The target here is a DNA adenine methyltransferase from Caudoviricetes, the tailed phages; enzymes of this family transfer a methyl group onto adenine bases in DNA. The chain shown may be one domain of the protein.

Target sequence: MKKNIEPEYKSTTNNKTSTVLHQRKRSEASLSDEYETPKELLNYLQVTYDFYYLLDVASTKENFKGIERLTDGLVEDWILNSNPLYTDVWCNPPHSKNEQFVRKAFEQWQKHNINIMMLLPCNTQSSKYWHECIEGVAEYHPIKGRIRFLVDGKPSKHLSRNAYCVVIWRKK

The binder is a small protein of three helices, and its starting version is the first parent, the design against which each new mutant is compared.

Starting binder: MRSQKIKNLLENAILVAKYIMKKRGTEDPEQYRDEIRKYLDSLSDEQLDAQAEDLLMTKKLIDEKEKQ

Modelled complex:
């Protein structure tokens, strides 16, 4: 009789001692939903790739002082009225919504002919959305090393687990 | 003095914006000076000091890039 292929092994990365692992260490996806990009990195990216960042489309914070932010970047247009200085876009999407923001960025770039810089983990190049929205139409620039993101306004204790890249859709 | 600090920050922000917009062939950011000033006016003194440090760092990066 055939041996039962009852999966004794569940994916323990999803289920193993979830309470303990969750308490000890949050996944990179969970942490990235709270990540803020350090100012030094933004300044470097701005000068290196000729961006002036005045519109943040993926901020999840509801306090809107300082940097211009959208309430919901997946719904709203990624432009401010009449101010060309505000049409450069910074996007650090929550990891859980990377595909949605990539597809939105591609659509907004085509619709409004704007400059968009997006921070993505370097492990997405095999995805369908990469090939549909990024490959052949956007620049891809790995960032050397790991990033010390801000969490709740303070530098995180550890560098990011993932390497990151910036993806740039350029105004034609 | 806060008003002078904002005045200096505004001029440096305009210089950085002009450098970037010149590279992209867009118009002069002078037409948006009031909106930039409004942003700077909204900051605390501590935030203004951080902005001054950030603009100095950005200007140094621009200067280094232009030497290449």
């Amino acid at each position: 009789m055939k041996k039962n292929i009852e999966p004794e092994y569940k994916s323990t990365t999803n289920n193993k001692t979830s309470t303990v692992l969750h308490q000890r260490k949050r996944s990179e996806a969970s942490l990235s939903d709270e990540y803020e990009t350090p100012k030094e990195l933004l300044n470097y990216l701005q000068v290196t790739y000729d961006f002036y960042y005045l519109l943040d489309v993926a901020s999840t914070k509801e306090n809107f002082k300082g940097i211009e932010r959208l309430t919901d970047g997946l719904v709203e247009d990624w432009i401010l009225n009449s101010n060309p200085l505000y049409t450069d876009v910074w996007c650090n999407p929550p990891h859980s919504k990377n595909e949605q923001f990539v597809r939105k960025a591609f659509e907004q770039w085509q619709k409004h002919n704007i400059n968009i810089m997006m921070l993505l983990p370097c492990n997405t190049q095999s995805s369908k959305y990469w090939h549909e929205c990024i490959e052949g139409v956007a620049e891809y620039h790995p960032i050397k090393g790991r990033i010390r993101f801000l969490v709740d306004g303070k530098p995180s204790k550890h560098l990011s687990r993932n390497a990151y890249c910036v993806v740039i859709w350029r105004k034609k | 003095m806060r008003s002078q600090k904002i005045k200096n920050l505004l001029e440096n922000a305009i210089l950085v914006a002009k450098y970037i917009m010149k590279k992209r062939g867009t118009e002069d950011p002078e037409q948006y000076r009031d909106e930039i000033r409004k942003y700077l006016d909204s900051l605390s003194d501590e935030q203004l000091d951080a902005q001054a440090e950030d603009l100095l760092m950005t200007k140094k990066l621009i200067d280094e890039k232009e030497k290449q």

The site on the target combines a helix running from K39 to T48, the loop after it with D50, F51, Y52 and L54, and further loops that bring in F64, G66, I67, L80, N83 and L85. It offers greasy and aromatic surface (V47, F51, Y52, I67), acidic groups (E40, D50, D88) and some positive charge (K39, R170). In the starting binder, helix 1 lays I20 against the target's Q46, D50, F51 and Y52, while R24 forms a salt bridge with the target's D88 and its side chain hydrogen-bonds to the backbone of D50. Helix 2 places Y32 at the target's N83 and Y39 at G66. Helix 3 sets L61 against N43, Y44 and V47, with K65 reaching V47 and D50. Every structure and every outcome below comes from computation; nothing has been measured at the bench.

The first mutant carries two swaps, I20->V on helix 1 and L61->E on helix 3, and its predicted affinity is essentially unchanged, so the parent stays. I20 packs against the target's Q46, D50, F51 and Y52; V20 keeps only Y52, probably because its side chain is shorter. E61 holds on to V47 but loses N43 and Y44. The pose shifts, and elsewhere the binder's K23 leaves D50 while Y39 gains E68 and T58 gains Y52, so losses and gains are mixed.

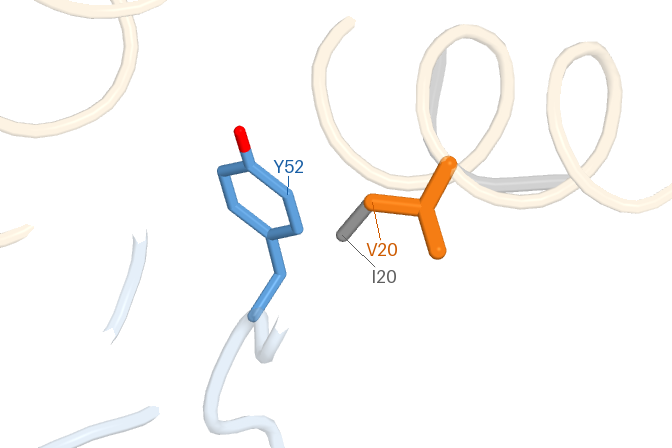
I20->V beside the target's Y52, with the old binder laid onto the new pose; the old side chain is gray, the new one orange and the target blue. Here and below, any dashes link polar atoms that lie close in one sampled model; some don't hold up in repeat predictions, and the text doesn't count them.

Next come I20->Y, E35->T and K65->Q together, and predicted binding is weaker; the parent stays. I20 is the greasy contact on the target's F51 and Y52, E35 only grazes N83, and K65 packs on V47, bonds to its backbone and pairs with D50. None of the three replacements settles into a reliable modelled position. Y is bulkier than I and carries a polar hydroxyl, which may suit this spot poorly, but the three swaps cannot be separated.

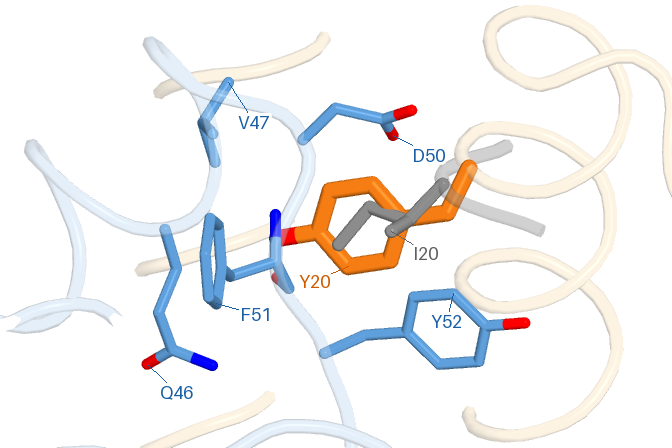
I20->Y near the target's Q46, V47, D50, F51 and Y52.

A17->I, Y19->F and R24->Y, all on helix 1, make the next mutant. Computed binding stays about level, and the parent is kept. I17 moves from the target's Y52 to L54 and L85, and F19 now packs on Y52. Y24 gives up R24's ties to D50 and D88, taking a hydrogen bond to N115 and packing on T87 and K171 instead. As the pose shifts, the binder's K23 forms a salt bridge with D50 and its side chain bonds to that residue's backbone. A positive charge therefore still faces D50, which may offset part of what R24 gave.

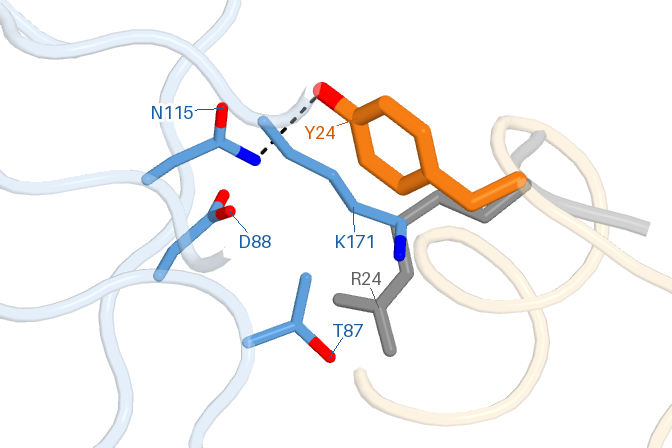
R24->Y near the target's T87, D88, N115 and K171, with the old binder laid onto the new pose.

Q51->D, a single swap on helix 3, is predicted to weaken binding, and the parent stays. Q51 has no steady contact with the target, and D51 has no reliable modelled position. The swap exchanges a neutral amide for a negative charge, but the contacts do not say why that costs anything.

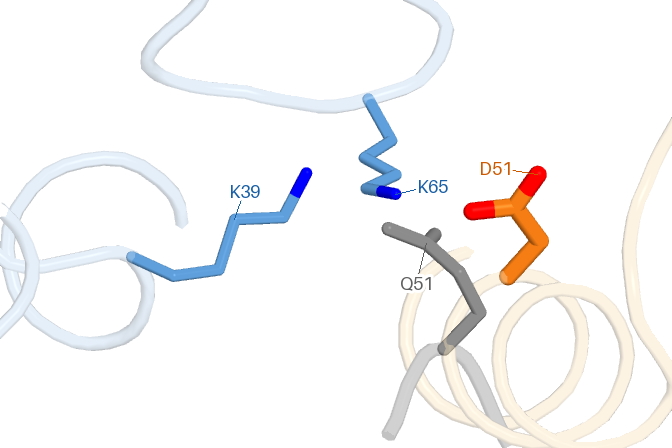
Q51->D, with the target's K39 and K65.

I20->F and L61->Y are then tried as a pair, and predicted affinity neither rises nor falls clearly; the parent stays. F20 keeps everything I20 touches on the target and adds V47, while Y61 keeps N43, Y44 and V47. In the shifted pose the binder's Y39 gains a hydrogen bond to E68 and packs on Y86, and A17 reaches Y53. Against that, Y32 leaves N83 and K65 loses its salt bridge with D50. Greasy F seems an acceptable stand-in for greasy I here, though the pairing with Y61 blurs the test.

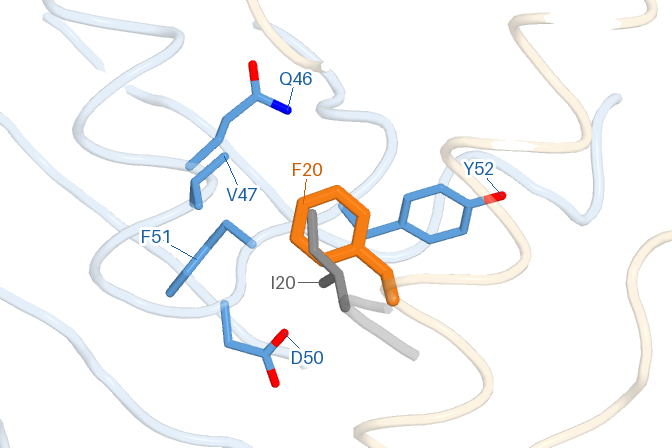
I20->F among the target's Q46, V47, D50, F51 and Y52.

In the D54->E, L61->E mutant, both swaps are on helix 3, and computed binding is much the same as before. The parent holds. D54 packs on the target's K39; the longer E54 leaves it for light touches on N43, Q46, K65, G66 and I67. E61 retains all of L61's neighbors, which suggests that the edge of this helix can accept a charge. Elsewhere the binder's Q51 packs on G66 and its side chain bonds to that residue's backbone, and A50 meets K65, while I20 loses Q46 and Y32 loses N83.

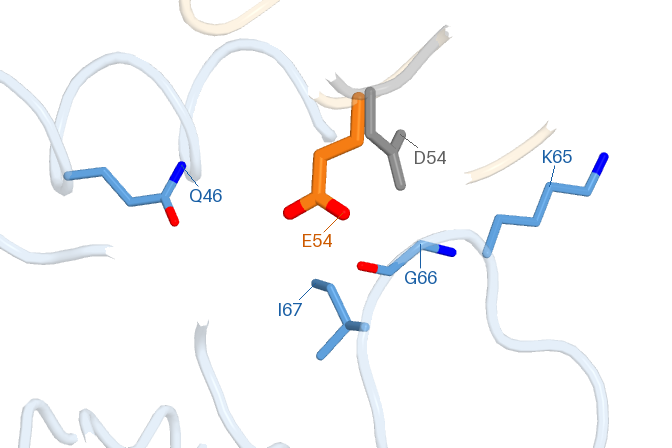
D54->E near the target's Q46, K65, G66 and I67, with the old binder laid onto the new pose.

Y32->L on helix 2 and K65->V on helix 3 arrive together, and no clear change in predicted affinity follows; the parent stays. Y32 sits on the target's N83, whereas L32 packs on P84. V65 still packs on V47 but, having no charge, cannot keep K65's salt bridge with D50. The whole binder adopts a different pose, so this result says little about either position in the original arrangement.

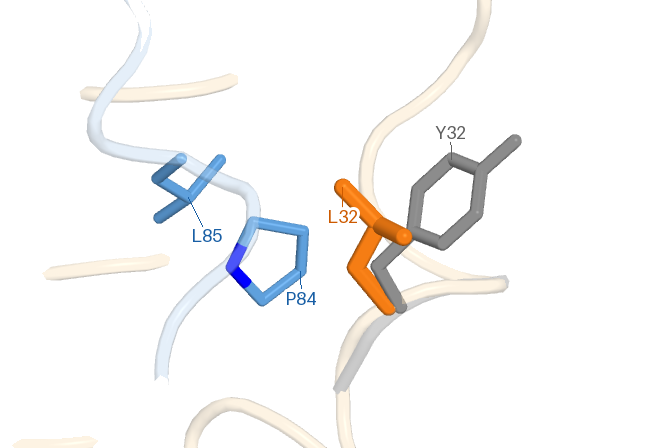
Y32->L near the target's P84 and L85, with the old binder laid onto the new pose.

The next mutant pairs A17->W on helix 1 with L61->I on helix 3. Predicted affinity increases, and this mutant becomes the parent. A17 is small and touches only the target's Y52; W17 covers Y52, L54 and Y86. I61 keeps N43 and V47 but drops Y44. The binder's V16 also gains Y52, and Q51 packs on G66 and bonds to its backbone, while I20 loses Q46, Y32 loses N83 and K65 loses its salt bridge with D50. The broad aromatic surface of W against aromatic and greasy neighbors is a likely contributor, but the swap at 61 came with it.

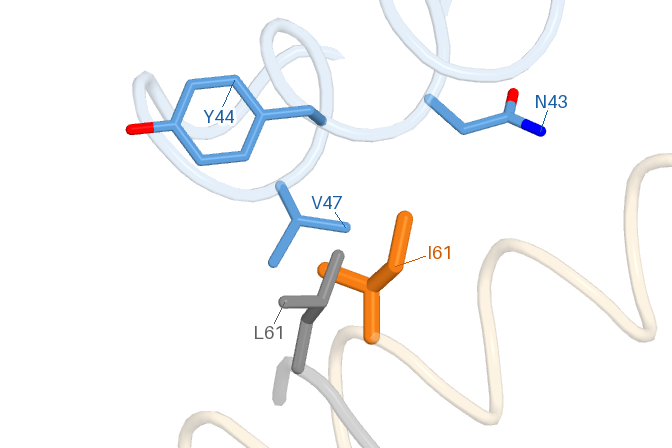
L61->I near the target's N43, Y44 and V47.

Q51->K is tested alone on the new parent, and predicted binding is weaker; the parent stays. K51 keeps both of Q51's contacts with the target, packing on G66 and bonding to its backbone, so the contacts do not account for the drop. With Q51->D also weaker, in the earlier parent, a neutral side chain may simply suit this position better than either charge.

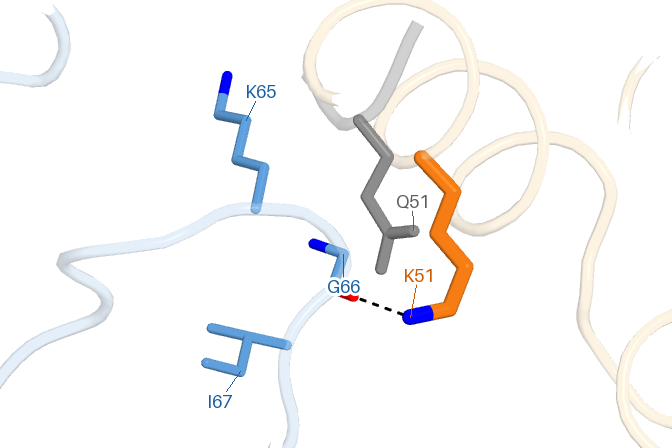
Q51->K near the target's K65, G66 and I67.

R24->A, another single swap, is predicted to weaken binding, and the parent is kept. R24 forms a salt bridge with the target's D88, packs on D50 and bonds to its backbone. A24 has no reliable modelled position and, with a bare methyl group, cannot replace any of the polar contacts. Losing a positive charge that faces two acids is the likely reason.

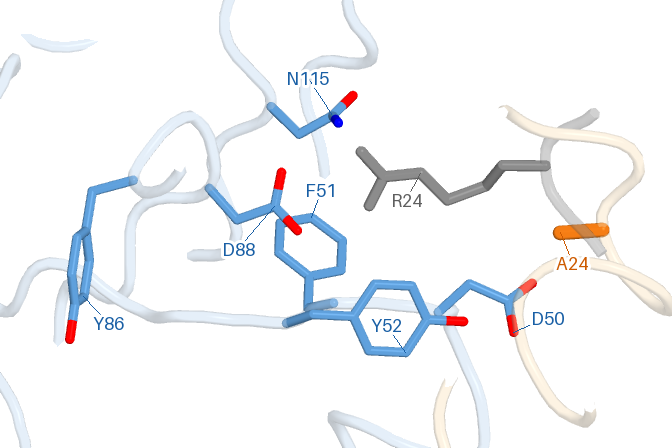
R24->A near the target's D50, F51, Y52, Y86, D88 and N115.

Q31->N and E35->A on helix 2 join K65->F on helix 3, and predicted affinity is much higher; this mutant becomes the parent. Q31 has no steady contact, while N31 packs on the target's L85. A35 lightly meets I67 and Y86. F65 only grazes V47, where K65 packed. The shifted pose also brings the binder's I20 back to Q46, K23 into a salt bridge with D50 and Y39 onto I67, at the cost of M21's contact with Y86 and Q51's contacts with G66. The direct contacts of the new side chains are modest for so large a gain, and credit cannot be divided among them.

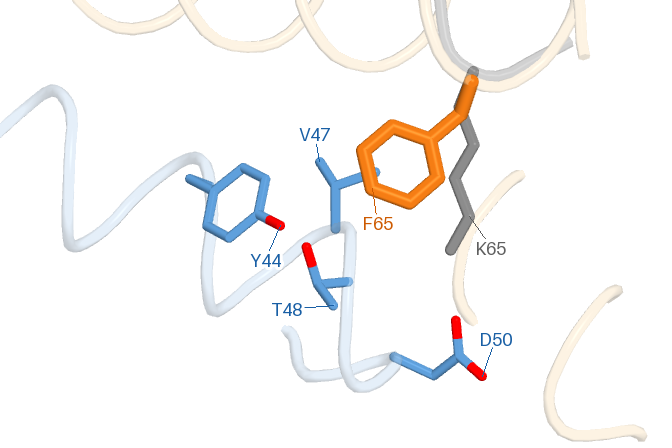
K65->F near the target's Y44, V47, T48 and D50.

The A13->Y, M57->Q, F65->N mutant changes helix 1 once and helix 3 twice, and computed binding goes down sharply. The parent stays. Y13 packs on the target's Y52, which A13 only brushes; Q57 keeps E40 and adds a hydrogen bond to N43; N65 grazes V47 just as F65 does. On contacts alone this should not look so poor. Two greasy side chains have become polar ones, which may cost something the contacts do not show.

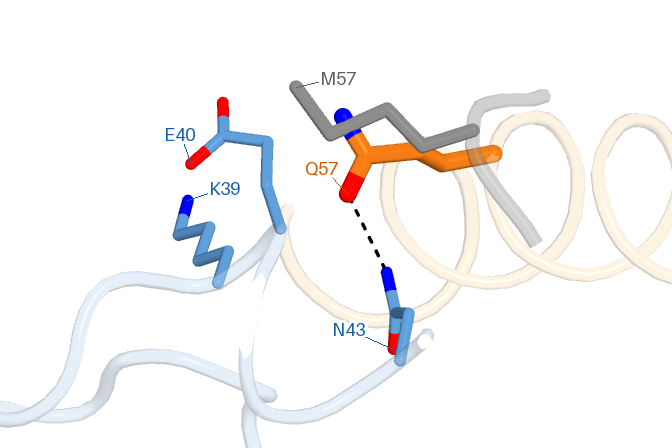
M57->Q near the target's K39, E40 and N43.

W17->L, I20->L and Y32->Q are swapped in together, and predicted binding is much weaker, leaving the parent in place. L17 still packs on the target's Y52, but L20 keeps only Y52 and gives up Q46, D50 and F51. Q32 trades L54 for L85. The binder's Y39 loses I67 and D54 loses a salt bridge with K65, while I36 gains L85, A50 gains K65 and Q51 bonds to the backbone of G66. Two aromatic rings disappear at once, a plausible loss on this greasy surface, but no single swap can be blamed.

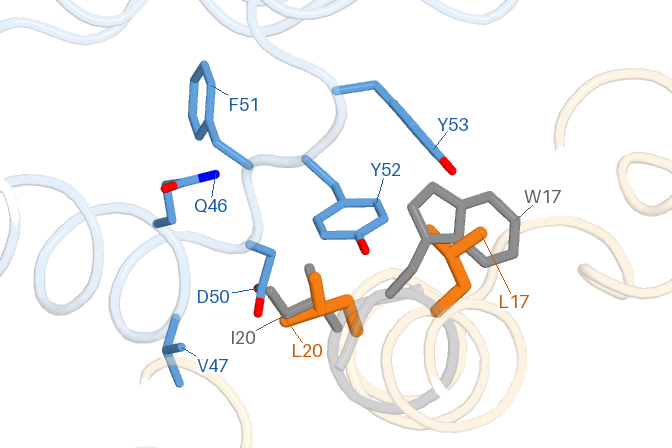
I20->L and W17->L near the target's Q46, V47, D50, F51, Y52 and Y53.

In the next mutant, I20->Y and R24->N alter helix 1 and I36->H alters helix 2; predicted affinity is far lower, and the parent stays. None of the new side chains has a reliable modelled position. I20 and R24 are both well engaged in the parent, on F51 and Y52 and on D50 and D88 of the target, while I36 lightly touches Y52 and I67. N24 is neutral, so the attraction to D88 goes, which probably contributes; the shares of the other two swaps are unknown.

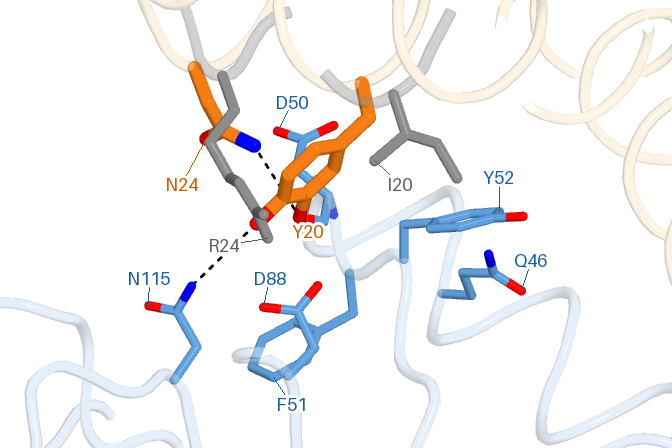
I20->Y and R24->N near the target's Q46, D50, F51, Y52, D88 and N115.

R24->K and Y32->M form a pair on helices 1 and 2, and the pair is predicted to weaken binding greatly. The parent remains. K24 reproduces R24's listed contacts: the salt bridge with the target's D88, the packing on D50 and the bond to its backbone. M32 moves from L54 to L85. In the shifted pose the binder's I20 loses Q46 and F51, and D54 loses its hydrogen bond to N43. Positive charge at 24 is preserved, so charge alone does not explain the fall, and the two swaps remain entangled.

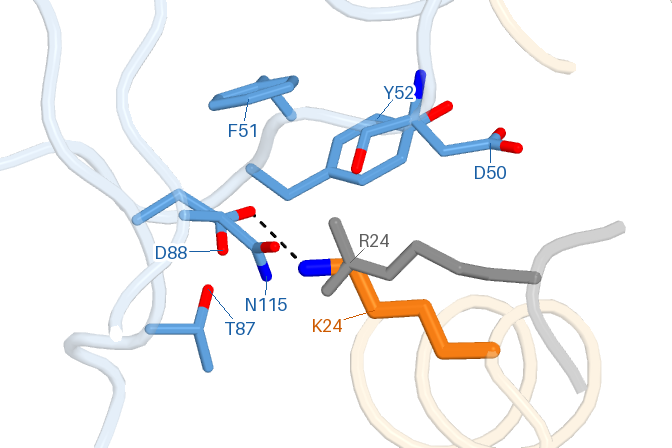
R24->K near the target's D50, F51, Y52, T87, D88 and N115.

Y19->M on helix 1 comes with N31->L and Y39->S on helix 2. Computed affinity drops by a large margin, and the parent stays. Y19 barely meets the target's V47, N31 packs on L85, and Y39 packs on F64 and I67; none of the replacements is placed reliably. S39 is small and has no ring to cover F64 and I67, a likely part of the loss, though the other swaps may matter as much.

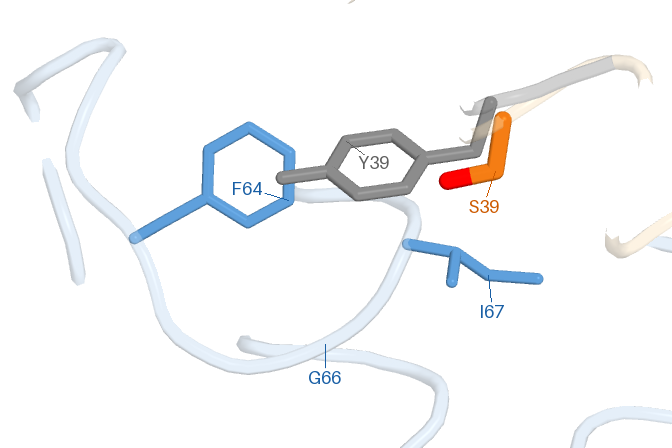
Y39->S near the target's F64, G66 and I67, with the variant laid onto the earlier design's pose.

N31->M is a lone swap on helix 2, and predicted binding is much weaker; the parent stays. N31 packs on the target's L85, but M31 only skims it, even though M is the greasier side chain. The binder's V16 also loses Y52, while E27 gains a salt bridge with K171. The polar amide of N seems to suit this position better than a flexible greasy chain.

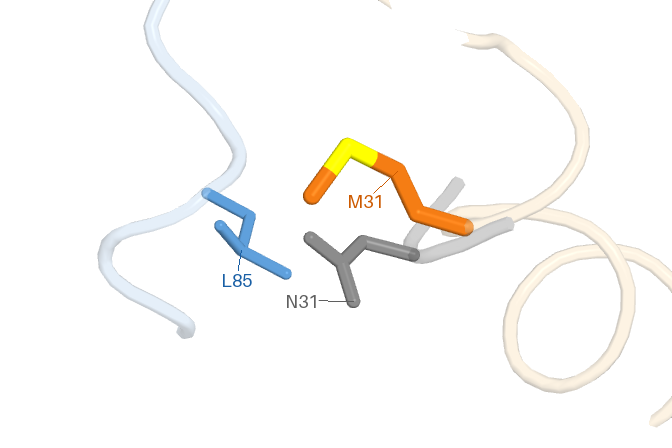
N31->M near the target's L85.

A50->E, a single swap on helix 3, is predicted to strengthen binding, and this mutant becomes the parent. Neither A50 nor E50 has a steady contact with the target. The visible changes are elsewhere on the binder: R24 gains a hydrogen bond to Y86, the backbone of N31 bonds to N83, and Y32 packs on L80. The swap adds a negative charge, but the contacts do not explain how that produces the gain.

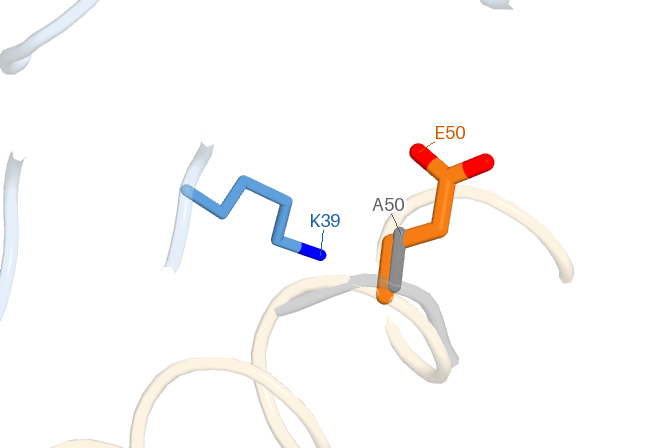
A50->E, with the target's K39.

Y39->F, on helix 2, removes just one hydroxyl group, and predicted affinity decreases; the parent stays. F39 keeps the target's I67 but loses F64. Elsewhere the binder's W17 loses L54 and R24 loses its hydrogen bond to Y86, although R24 also no longer sits close to the like-charged R170. Since the ring is retained, the polar hydroxyl is evidently worth having in the model, though no hydrogen bond from it is seen.

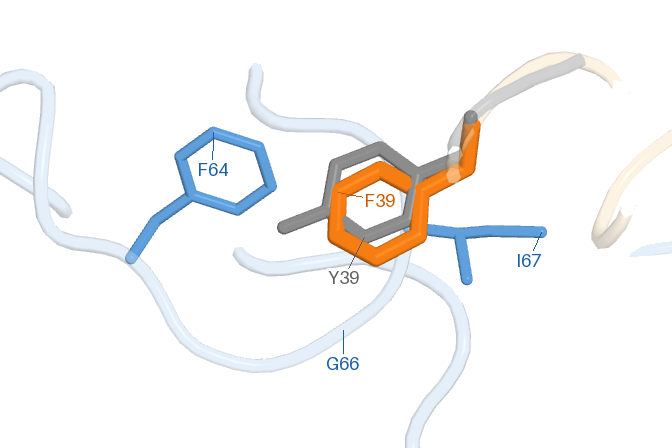
Y39->F near the target's F64, G66 and I67.

The best design overall is therefore the A50->E mutant, which also carries W17, N31, A35, I61 and F65. Its predicted affinity is far higher than that of the starting binder, and its modelled interface is confident.

Final binder: MRSQKIKNLLENAILVWKYIMKKRGTEDPENYRDAIRKYLDSLSDEQLDEQAEDLLMTKKIIDEFEKQ

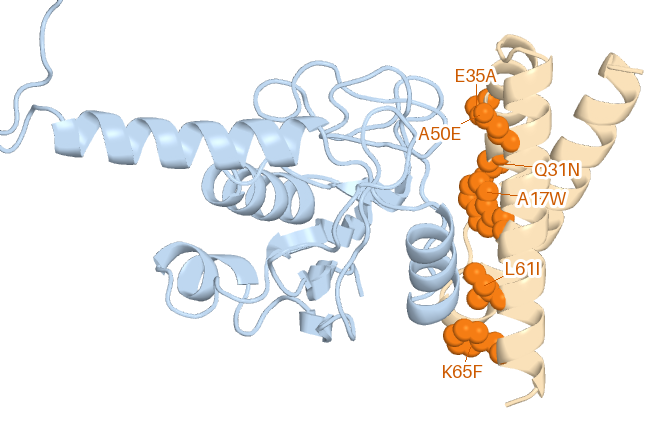
The whole final complex, with the target pale blue, the binder pale orange and the side chains that differ from the start shown as orange spheres.

What the predictions favor for this target is a greasy core flanked by well-placed charge. On helix 1, position 20 wants a compact greasy side chain against F51: I stays in the final design, V and F cause no clear change in their pairs, and the mutants with Y or L do worse. Position 17 appears to favor a broad aromatic, since W entered with a gain and left with a large loss, though always in company. Position 24 wants a positive charge facing D50 and D88. Its removal to A is costly on its own, and R is the safer choice, because the one mutant with K fell sharply alongside another swap. K23, never varied, adds a salt bridge with D50.

On helix 2, Y39 needs both its ring, for F64 and I67, and its hydroxyl, since F alone is weaker. N31 is clearly preferred to M. Y32 packs on L54, L80, N83 and Y86 in the final model; L there made no clear difference in a different pose, and the mutants with Q or M fell far, each with other swaps.

On helix 3, I61 and I62 cover V47, and F65 adds V47 and T48. Position 61 is forgiving, taking E or Y in pairs without clear change, and F65 is supported only as part of a group. D54 and T58 bond to N43, and M57 packs on K39 and E40. Position 51 is best left neutral, as both D and K weaken predicted binding, while E at 50 helps for reasons the contacts leave open.

The things to avoid, then, are losing the positive charge at 24, a charge at 51, a greasy M at 31, and trimming Y39. It is also unwise to judge a swap by its own contacts alone: several mutants keep or gain contacts and are still predicted to bind less well.